# An antibody interface with pullulanase

The target is a pullulanase from Bacillales, possibly a single domain of the enzyme.

Target sequence: MEITGHSVEYLEDPFGLLKGERFEFLLDISVDEEDELYSELGTGLRIILSVEDGQQKIVQYNFFEKESGKVLDFELEEDEEEMVLQYCKNNADA

Starting antibody Fv: VH: QVQLQQSGPRLVRPSQTLSLTCAISGDSISSSGFAGSWIRQSPSRGLEWLGRTYYKSSWYNDYAVSVKSRITVNPDTSRNQFTLQLNSVTPEDTALYYCARDPNPRIPGLLYYWGQGTLVTVSS VL: QSALTQPASVSGSPGQSITISCTGTSSDIGRFDSASWYQQHPDKAPKVLLYDVSDRVSGVSSRFSGSKSGNTASLTISGLQAEDQADYHCSSVDSSNLLVFGGGTKLTVL

Computed backbone of the complex, before any changes:
């Protein structure tokens, strides 16, 4: 699976309750047509990234079908999660 | 200081619509990142999140699967409040109902401000 | 039935540490770091103590700590005090991005 693009949004904390900061990434995902993640409508991956004391972690995620918005119940494999986290780290400042 | 004040009937007959209102002071429902939730509590089920309304460029809703066919949560920006409507109630809908304010709709596990609770009984 | 399983009751003596478990599935607790914990005294609304498994809300005592292993989140209260006697509820986000709660645990301080 390859990440072909993204959008990122800073999540507001109007009450000052969160430790650190949170970002929502919407990742564009490209996979082979044989892959179970493949959709003709496009596959996305939503990531909630937590940034606390210079440490980043994924606290929540879901795959989704881009055109329909349908949530796809798939897990990130350990190597996929690591790659996604690194991508989000490199793009949180953009 | 943010405060949530609930109002609505305490007795509702089976098959009718339960309607509750949560009025907000010290904050604007039109604020960026507003999210308002409804939660109920009963001895048999404990706490049960029912749904929310939230603002992100426009108004959106999320509803628990168990009530999705019967629930509506609406903002009322002119009165700075949000409402719960639960249709076709049965005695199993008898519970203590709370409204709560989330800090952000994408971080739902942080319900910080709560209303005082309204005990609603569904009975003939 | 609750989406998350908690023990119905737990007890401890002043000064002891106690742990309350919250067991979900690989589609909620096991998948995400979104577990939260609420304290509820009689006739009061719940009060959020922890979020994101282990992060304390501002003003919450460091005696309250959280962790998770596999599909189980845990709340630990150290240095137990009489005022800790309350109901405790866990919550998590599920795979549909909706909030779910545990059944609650009554803590008695003896």
């Amino acid at each position: 699976m390859e990440i072909t693009g993204h959008s990122v949004e800073y999540l507001e904390d109007p009450f000052g309750l969160l430790k650190g900061e949170r970002f929502e990434f919407l990742l564009d995902i490209s996979v082979d047509e044989e892959d179970e993640l493949y959709s003709e409508l496009g596959t996305g991956l939503r990531i909630i990234l937590s940034v606390e004391d210079g440490q980043q972690k994924i606290v929540q995620y879901n795959f989704f079908e881009k055109e329909s918005g349908k949530v796809l119940d798939f897990e990130l494999e350990e190597d996929e999660e690591e790659m996604v986290l690194q991508y989000c780290k490199n793009n949180a400042d953009a | 200081q943010v405060q949530l004040q609930q109002s609505g009937p305490r007795l509702v007959r089976p098959s009718q619509t339960l309607s509750l209102t949560c009025a907000i002071s010290g904050d604007s429902i039109s604020s960026s990142g507003f999210a308002g939730s409804w939660i109920r509590q009963s001895p048999s089920r404990g706490l049960e999140w029912l749904g929310r309304t939230y603002y992100k460029s426009s108004w959106y809703n999320d509803y628990a699967v168990s009530v999705k066919s019967r629930i509506t949560v609406n903002p009322d920006t002119s009165r700075n409040q949000f409402t719960l409507q639960l249709n076709s109630v049965t005695p199993e809908d008898t519970a203590l109902y709370y409204c709560a304010r989330d800090p952000n709709p994408r971080i739902p596990g942080l319900l910080y401000y709560w209303g005082q609770g309204t005990l609603v009984t569904v009975s003939s | 039935q609750s989406a998350l399983t908690q023990p119905a009751s737990v007890s401890g003596s002043p000064g002891q540490s106690i742990t309350i478990s919250c067991t979900g599935t690989s589609s909620d607790i096991g998948r995400f770091d979104s577990a939260s914990w609420y304290q509820q005294h009689p006739d009061k609304a719940p009060k959020v103590l922890l979020y994101d498994v282990s992060d304390r809300v501002s003003g919450v005592s460091s005696r309250f700590s959280g962790s998770k292993s596999g599909n189980t989140a845990s709340l630990t209260i150290s240095g137990l005090q009489a005022e800790d006697q309350a109901d405790y509820h866990c919550s998590s986000v599920d795979s549909s991005n909706l909030l779910v709660f545990g059944g609650g645990t009554k803590l008695t301080v003896l």

Antibody residues carry the prefix H: or L: for the heavy or light chain, and target residues carry none. Numbering is sequential along each chain. All structures and outcomes here express a computational view of the interface, not laboratory measurements.

The site combines loops and strands. In the starting model, CDR-H3 covers hydrophobic Leu11, Phe15, Leu17 and Leu18, while basic heavy-chain residues meet Glu9 and Glu24. CDR-L1 lies along the strand bearing Val59, Gln60 and Tyr61 and reaches Asp73 and Glu75. Each mutant is built on and compared with the reference, the best design so far.

## CDR-L1 and the target strand

The first mutant is H:D102R/L:D33E. H:Asp102 in CDR-H3 only grazes Phe15, whereas L:Asp33 in CDR-L1 rests against Val59 and hydrogen-bonds to it, backbone to backbone. Introduced into the reference, the pair is predicted to impair binding severely, and no reliable bound arrangement emerges. The charge reversal may disturb CDR-H3, or the longer glutamate may fit poorly beside the strand; the two effects cannot be separated.

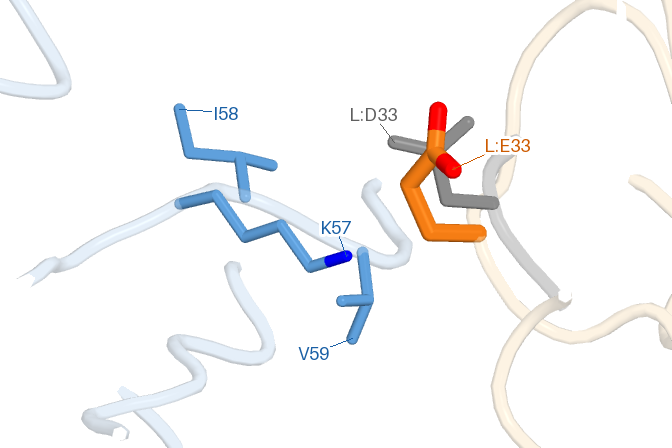
L:D33E is overlaid on the reference pose, with the old side chain gray, the new one orange, and target Lys57, Ile58 and Val59 blue. Here and below, any dashes link polar atoms that lie close in one sampled model; the discussion ignores those that don't recur across predictions.

L:F32Q/L:Y51E replaces two aromatic residues. L:Phe32 lies against Gln60 and Tyr61, while framework residue L:Tyr51 contacts Leu18 and hydrogen-bonds to the backbone of Leu17 and Lys19. If these mutations are made, binding is expected to be poorer. The antibody can no longer be placed with confidence, plausibly because flexible polar side chains lack the broad packing surfaces of the rings.

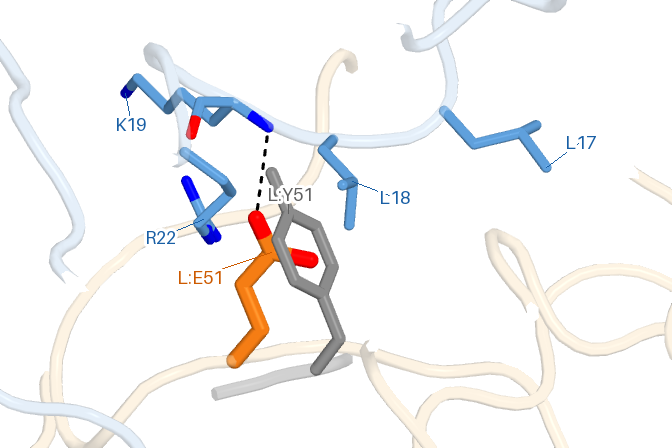
L:Y51E is shown with target Leu17, Leu18, Lys19 and Arg22.

L:Arg31 in CDR-L1 forms a salt bridge with Asp73 and leans on Tyr61 and Glu75. The mutation modeled here is L:R31K, and it appears to weaken binding, leaving the pose uncertain. Because lysine is also positive, charge alone seems insufficient. Arginine's flat guanidinium group may matter, since it can both lie against a ring and donate hydrogen bonds in several directions.

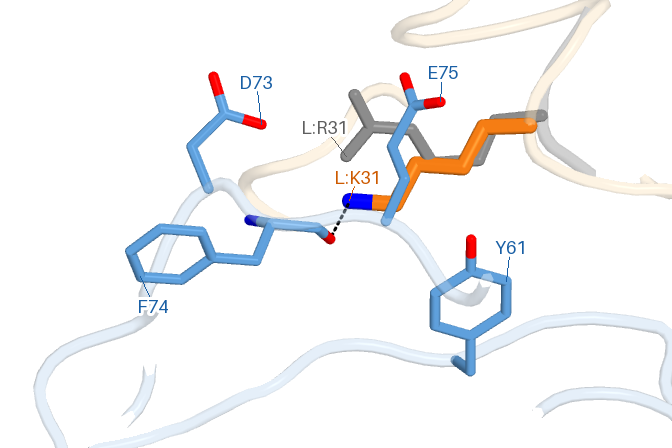
L:R31K is shown with target Tyr61, Asp73, Phe74 and Glu75.

H:D27I/L:F32W alters a CDR-H1 aspartate that brushes Phe15 and the phenylalanine over Gln60 and Tyr61. When the pair is modeled, the complex is greatly destabilized and has no dependable geometry. Tryptophan may be too bulky for this spot, although the heavy-chain mutation could also be responsible. The starting design remains the reference.

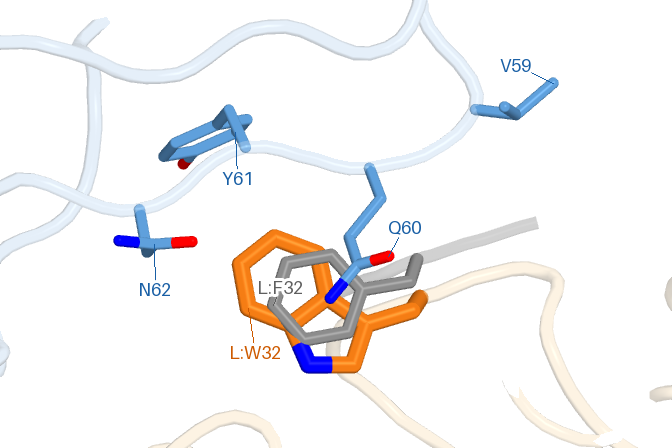
L:F32W is shown beside target Val59 through Asn62.

## CDR-H3 and the surrounding loops

In H:L110N/L:S95H, the original CDR-H3 leucine contacts Leu17 and Leu18, and the CDR-L3 serine skims Val71 and Asp73. Swapped into the reference, these mutations leave predicted binding about the same and are not kept. H:Asn110 scarcely reaches Leu18, and the H:Pro103 contact with Phe15 and the L:Tyr51 bond to Leu17 disappear. New packing, including L:His95 against Asp73 and H:Ile107 against Ile48, may compensate.

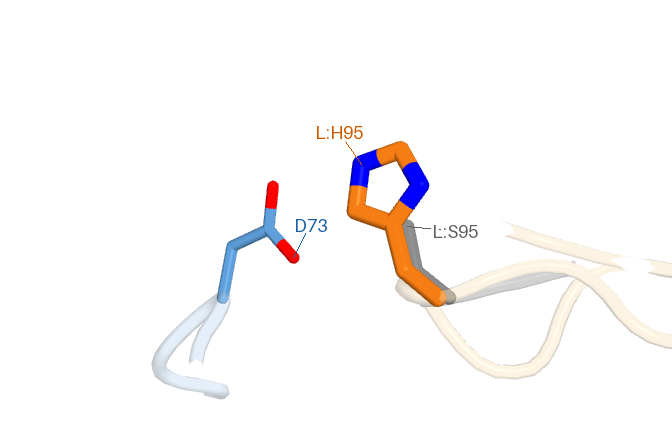
L:S95H is shown with target Asp73.

H:N104D changes a CDR-H3 asparagine that hydrogen-bonds to the Glu12 backbone. With this mutation, binding is expected to be better, and the mutant becomes the reference. H:Asp104 gives up that bond and only brushes Leu11; H:Pro103 gains contact with Pro14, while H:Ile107 loses Leu11. The gain belongs to this single mutation, but the contacts do not explain it.

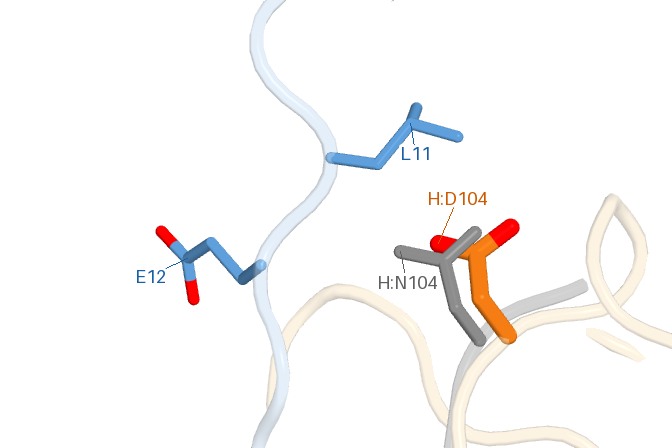
H:N104D is shown with target Leu11 and Glu12.

H:R101Y/L:D33I replaces a CDR-H3 arginine resting on Phe15 and the aspartate paired with Val59. As modeled, the combination appears to impair binding greatly, and its contacts cannot be assigned reliably. Branched isoleucine might hinder the backbone pairing, or the arginine might be needed to support CDR-H3.

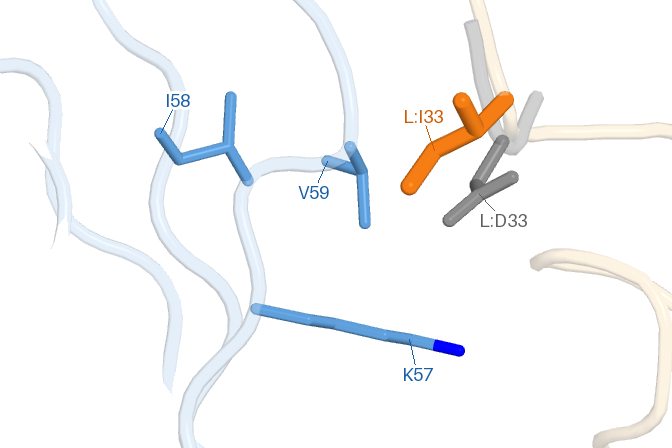
L:D33I is overlaid on the reference pose beside target Lys57, Ile58 and Val59.

H:K56R/L:D33N changes the same Val59 partner along with a CDR-H2 lysine, which now forms salt bridges with Glu9 and Glu24. When both mutations are modeled, the complex is stabilized, and both are carried forward. L:Asn33 keeps the Val59 contacts and adds a hydrogen bond to the Ile58 backbone, while L:Asp52 gains a backbone hydrogen bond to Lys57. H:Arg56 has no persistent target contact in this model. The asparagine amide, a hydrogen-bond donor that aspartate lacks, offers a plausible explanation, but its effect is not isolated.

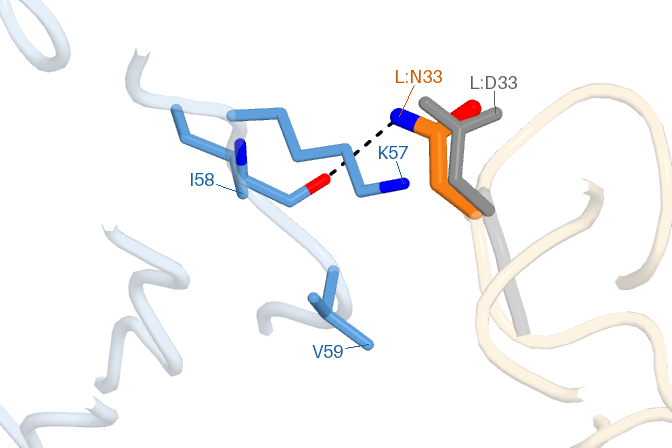
L:D33N is shown with target Lys57, Ile58 and Val59.

## Around target Tyr61 and Phe15

L:R31Y puts a ring in place of the arginine that meets Tyr61, Asp73 and Glu75. Placed in the reference, it sharply impairs predicted binding, with no trustworthy pose. Taken with the lysine result, this suggests that neither a flat surface nor a positive charge suffices, and that arginine suits the site by supplying both.

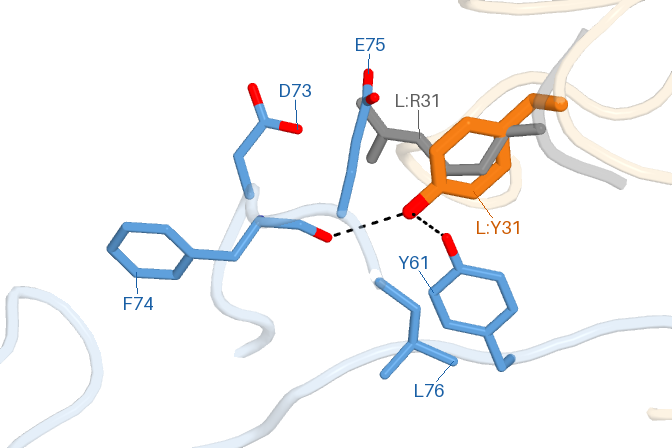
L:R31Y is shown with target Tyr61 and Asp73 through Leu76.

H:P103W/L:F32L exchanges the CDR-H3 proline on Phe15 and the phenylalanine on Gln60 and Tyr61. If both mutations are made, binding is predicted to be poorer. Yet H:Trp103 spreads over Leu11, Asp13, Pro14, Leu18 and Arg22 and hydrogen-bonds to Asp13, while L:Leu32 keeps the phenylalanine's partners. Next door, L:Arg31 gains a bond to the Tyr61 backbone but loses its salt bridge with Asp73. That loss may outweigh the added packing.

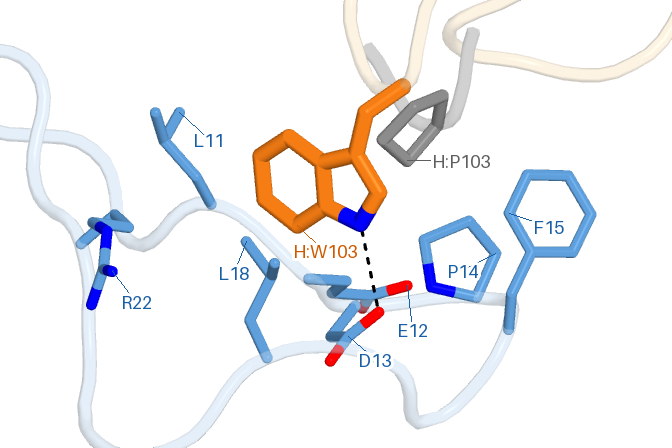
H:P103W is shown with target Leu11 through Phe15, Leu18 and Arg22.

H:Asp102 only grazes Phe15, and L:Ser54 in CDR-L2 only grazes Lys57. The mutant modeled here is H:D102E/L:S54Y, and it appears to weaken binding. Both new side chains make the same marginal contacts as the old, so the interface offers no evident reason.

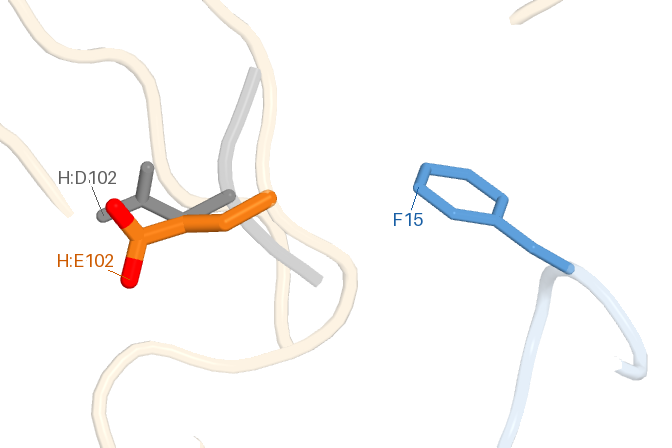
H:D102E is shown with target Phe15.

H:P103A/H:P108I removes two CDR-H3 prolines, the first against Phe15 and the second just reaching Gln60. When this pair is modeled, the complex is stabilized, making it the new reference. H:Ala103 brushes Leu18, and the H:Ile108 backbone hydrogen-bonds to Gln60. H:Val2 and H:Asp27 now cover Phe15, and H:Leu110 meets Leu18, although L:Asp52 loses its salt bridge with Arg22 and L:Asn97 its bond to Gln60. Proline restricts the backbone and lacks an amide hydrogen, so one or both replacements may let the loop settle more favorably.

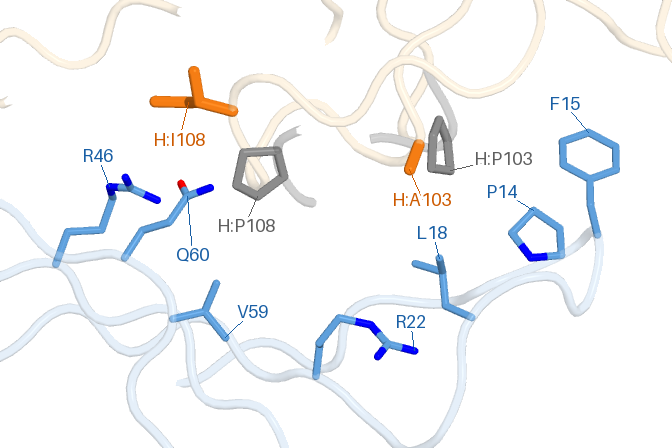
H:P103A/H:P108I is shown with target residues including Phe15, Leu18 and Gln60.

## CDR-L2 and the rim

In H:P105F/L:V57A, the original CDR-H3 proline has no lasting target contact, and the CDR-L2 valine skims Leu17. Swapped into the reference, the pair boosts predicted binding and is retained. Neither new residue engages the target steadily. Instead, H:Ala103 settles against Leu18 as H:Leu110 leaves it, and H:Asp104 closes on Leu11. The benefit is probably indirect, perhaps through the shape of CDR-H3.

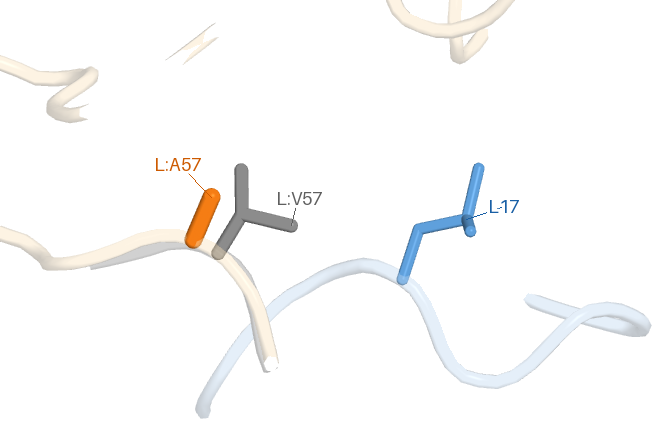
L:V57A is shown with target Leu17.

L:D55N/L:R56E changes two CDR-L2 residues that face like charges, L:Asp55 near Glu52 and L:Arg56 near Lys19. If these mutations are made, binding is expected to be comparable, so the reference stands. L:Asn55 does hydrogen-bond to Glu52 and contact Lys19, and L:Glu56 forms a salt bridge with Lys19. Such pairings may only repay the cost of displacing water from the polar groups.

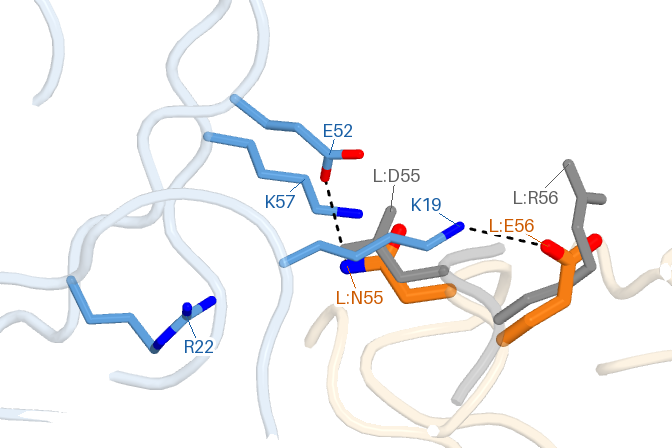
L:D55N/L:R56E is shown with target Lys19, Arg22, Glu52 and Lys57.

L:Ser58, also in CDR-L2, has no consistent partner on the target. The mutation modeled is L:S58R, and it appears to leave binding essentially unaffected, so it is not adopted. The arginine hydrogen-bonds to the Phe15 backbone, but restraining so flexible a side chain may cancel the benefit.

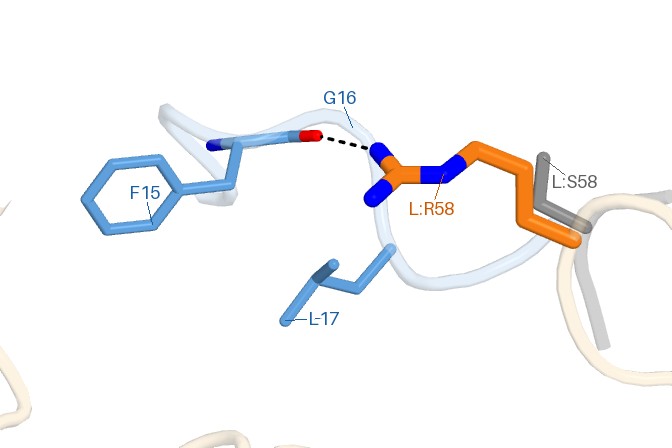
L:S58R is shown with target Phe15, Gly16 and Leu17.

## The acidic patches

H:R106Y/L:R31Q replaces two arginines. H:Arg106 in CDR-H3 forms a salt bridge with Glu9, contacts Leu11 and Glu24, and bonds through its backbone to Arg46; L:Arg31 pairs with Asp73 beside Tyr61 and Glu75. When the mutant is modeled, the complex is strongly destabilized. Both replacements preserve the packing, with H:Tyr106 hydrogen-bonding to Glu9 and L:Gln31 to Tyr61. However, the salt bridges vanish, as do the backbone bonds to Arg46 and Gln60 and neighboring contacts with Leu11. Neutral hydrogen bonds seem a poor substitute for charge pairing at one or both patches.

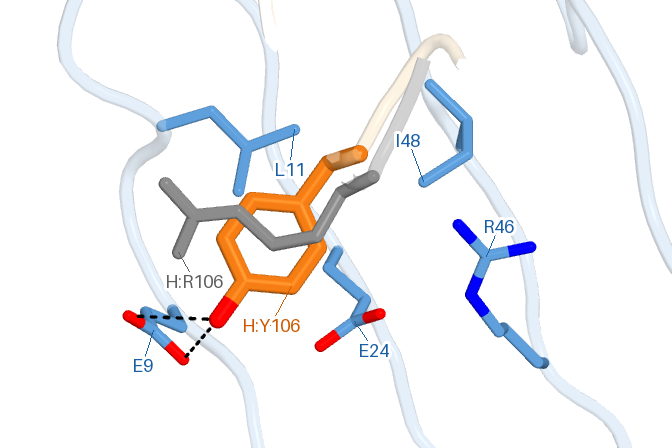
H:R106Y is shown with target Glu9, Leu11, Glu24, Arg46 and Ile48.

H:R56K/H:Y112R alters H:Arg56, which in the current reference forms salt bridges with Glu9 and Glu24, and a CDR-H3 tyrosine that rests on Leu17 and hydrogen-bonds to its backbone. Introduced together, the mutations greatly impair predicted binding. H:Lys56 finds no stable partner, and H:Arg112 contacts Leu17 without the hydrogen bond. L:Asp55 gains a salt bridge with Arg22, but H:Asp104 loses Leu11 and L:Ser95 loses a bond to Asp73. Lysine reached the acidic patch in earlier designs, so placing a charge against Leu17 may be the costlier change, though the pair cannot establish this.

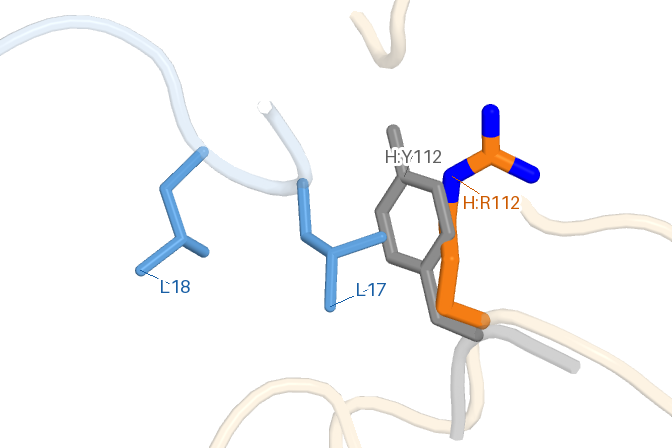
H:Y112R is shown with target Leu17 and Leu18.

## The whole interface

The best design carries H:K56R/H:P103A/H:N104D/H:P105F/H:P108I/L:D33N/L:V57A. It is predicted to bind far better than the starting antibody, and its interface is modeled with confidence.

Final sequence: VH: QVQLQQSGPRLVRPSQTLSLTCAISGDSISSSGFAGSWIRQSPSRGLEWLGRTYYRSSWYNDYAVSVKSRITVNPDTSRNQFTLQLNSVTPEDTALYYCARDADFRIIGLLYYWGQGTLVTVSS VL: QSALTQPASVSGSPGQSITISCTGTSSDIGRFNSASWYQQHPDKAPKVLLYDVSDRASGVSSRFSGSKSGNTASLTISGLQAEDQADYHCSSVDSSNLLVFGGGTKLTVL

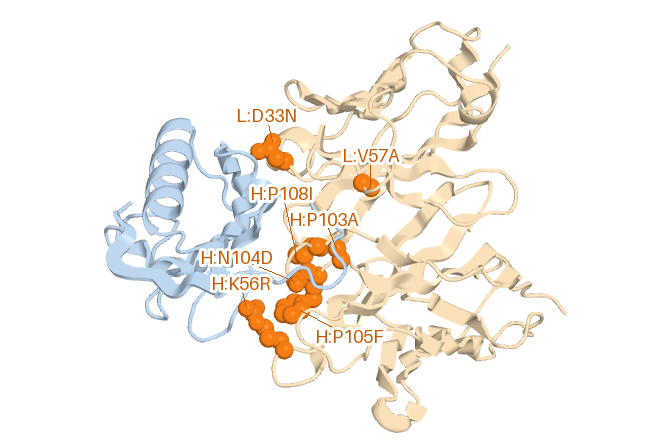
The final complex is shown with the target pale blue, the antibody pale orange, and side chains that differ from the start as orange spheres.

The predictions favor arginine facing the acidic patches. The evidence is clearest for L:Arg31 at Asp73, while paired mutations support H:Arg56 and H:Arg106 at Glu9 and Glu24. Along the target strand, the favored arrangement has L:Phe32 over Gln60 and Tyr61, a compact amide at L:Asn33 bonding to the backbone, and the H:Ile108 backbone meeting Gln60.

Around Leu17 and Leu18, the models favor H:Tyr112 and L:Tyr51, which combine packing with hydrogen bonds to the target backbone. In CDR-H3 they prefer H:Asp104 and H:Ile107 against Leu11, small H:Ala103 against Leu18, and the loop with its prolines replaced, although only the aspartate's benefit is shown in isolation.

The predictions argue against replacing L:Arg31 and, less directly, against changing L:Phe32, H:Arg101 or H:Asp102, putting glutamate or isoleucine at L:33, or trading the two tyrosines for charged residues. Extra polar contacts at the CDR-L2 rim bring no clear predicted gain.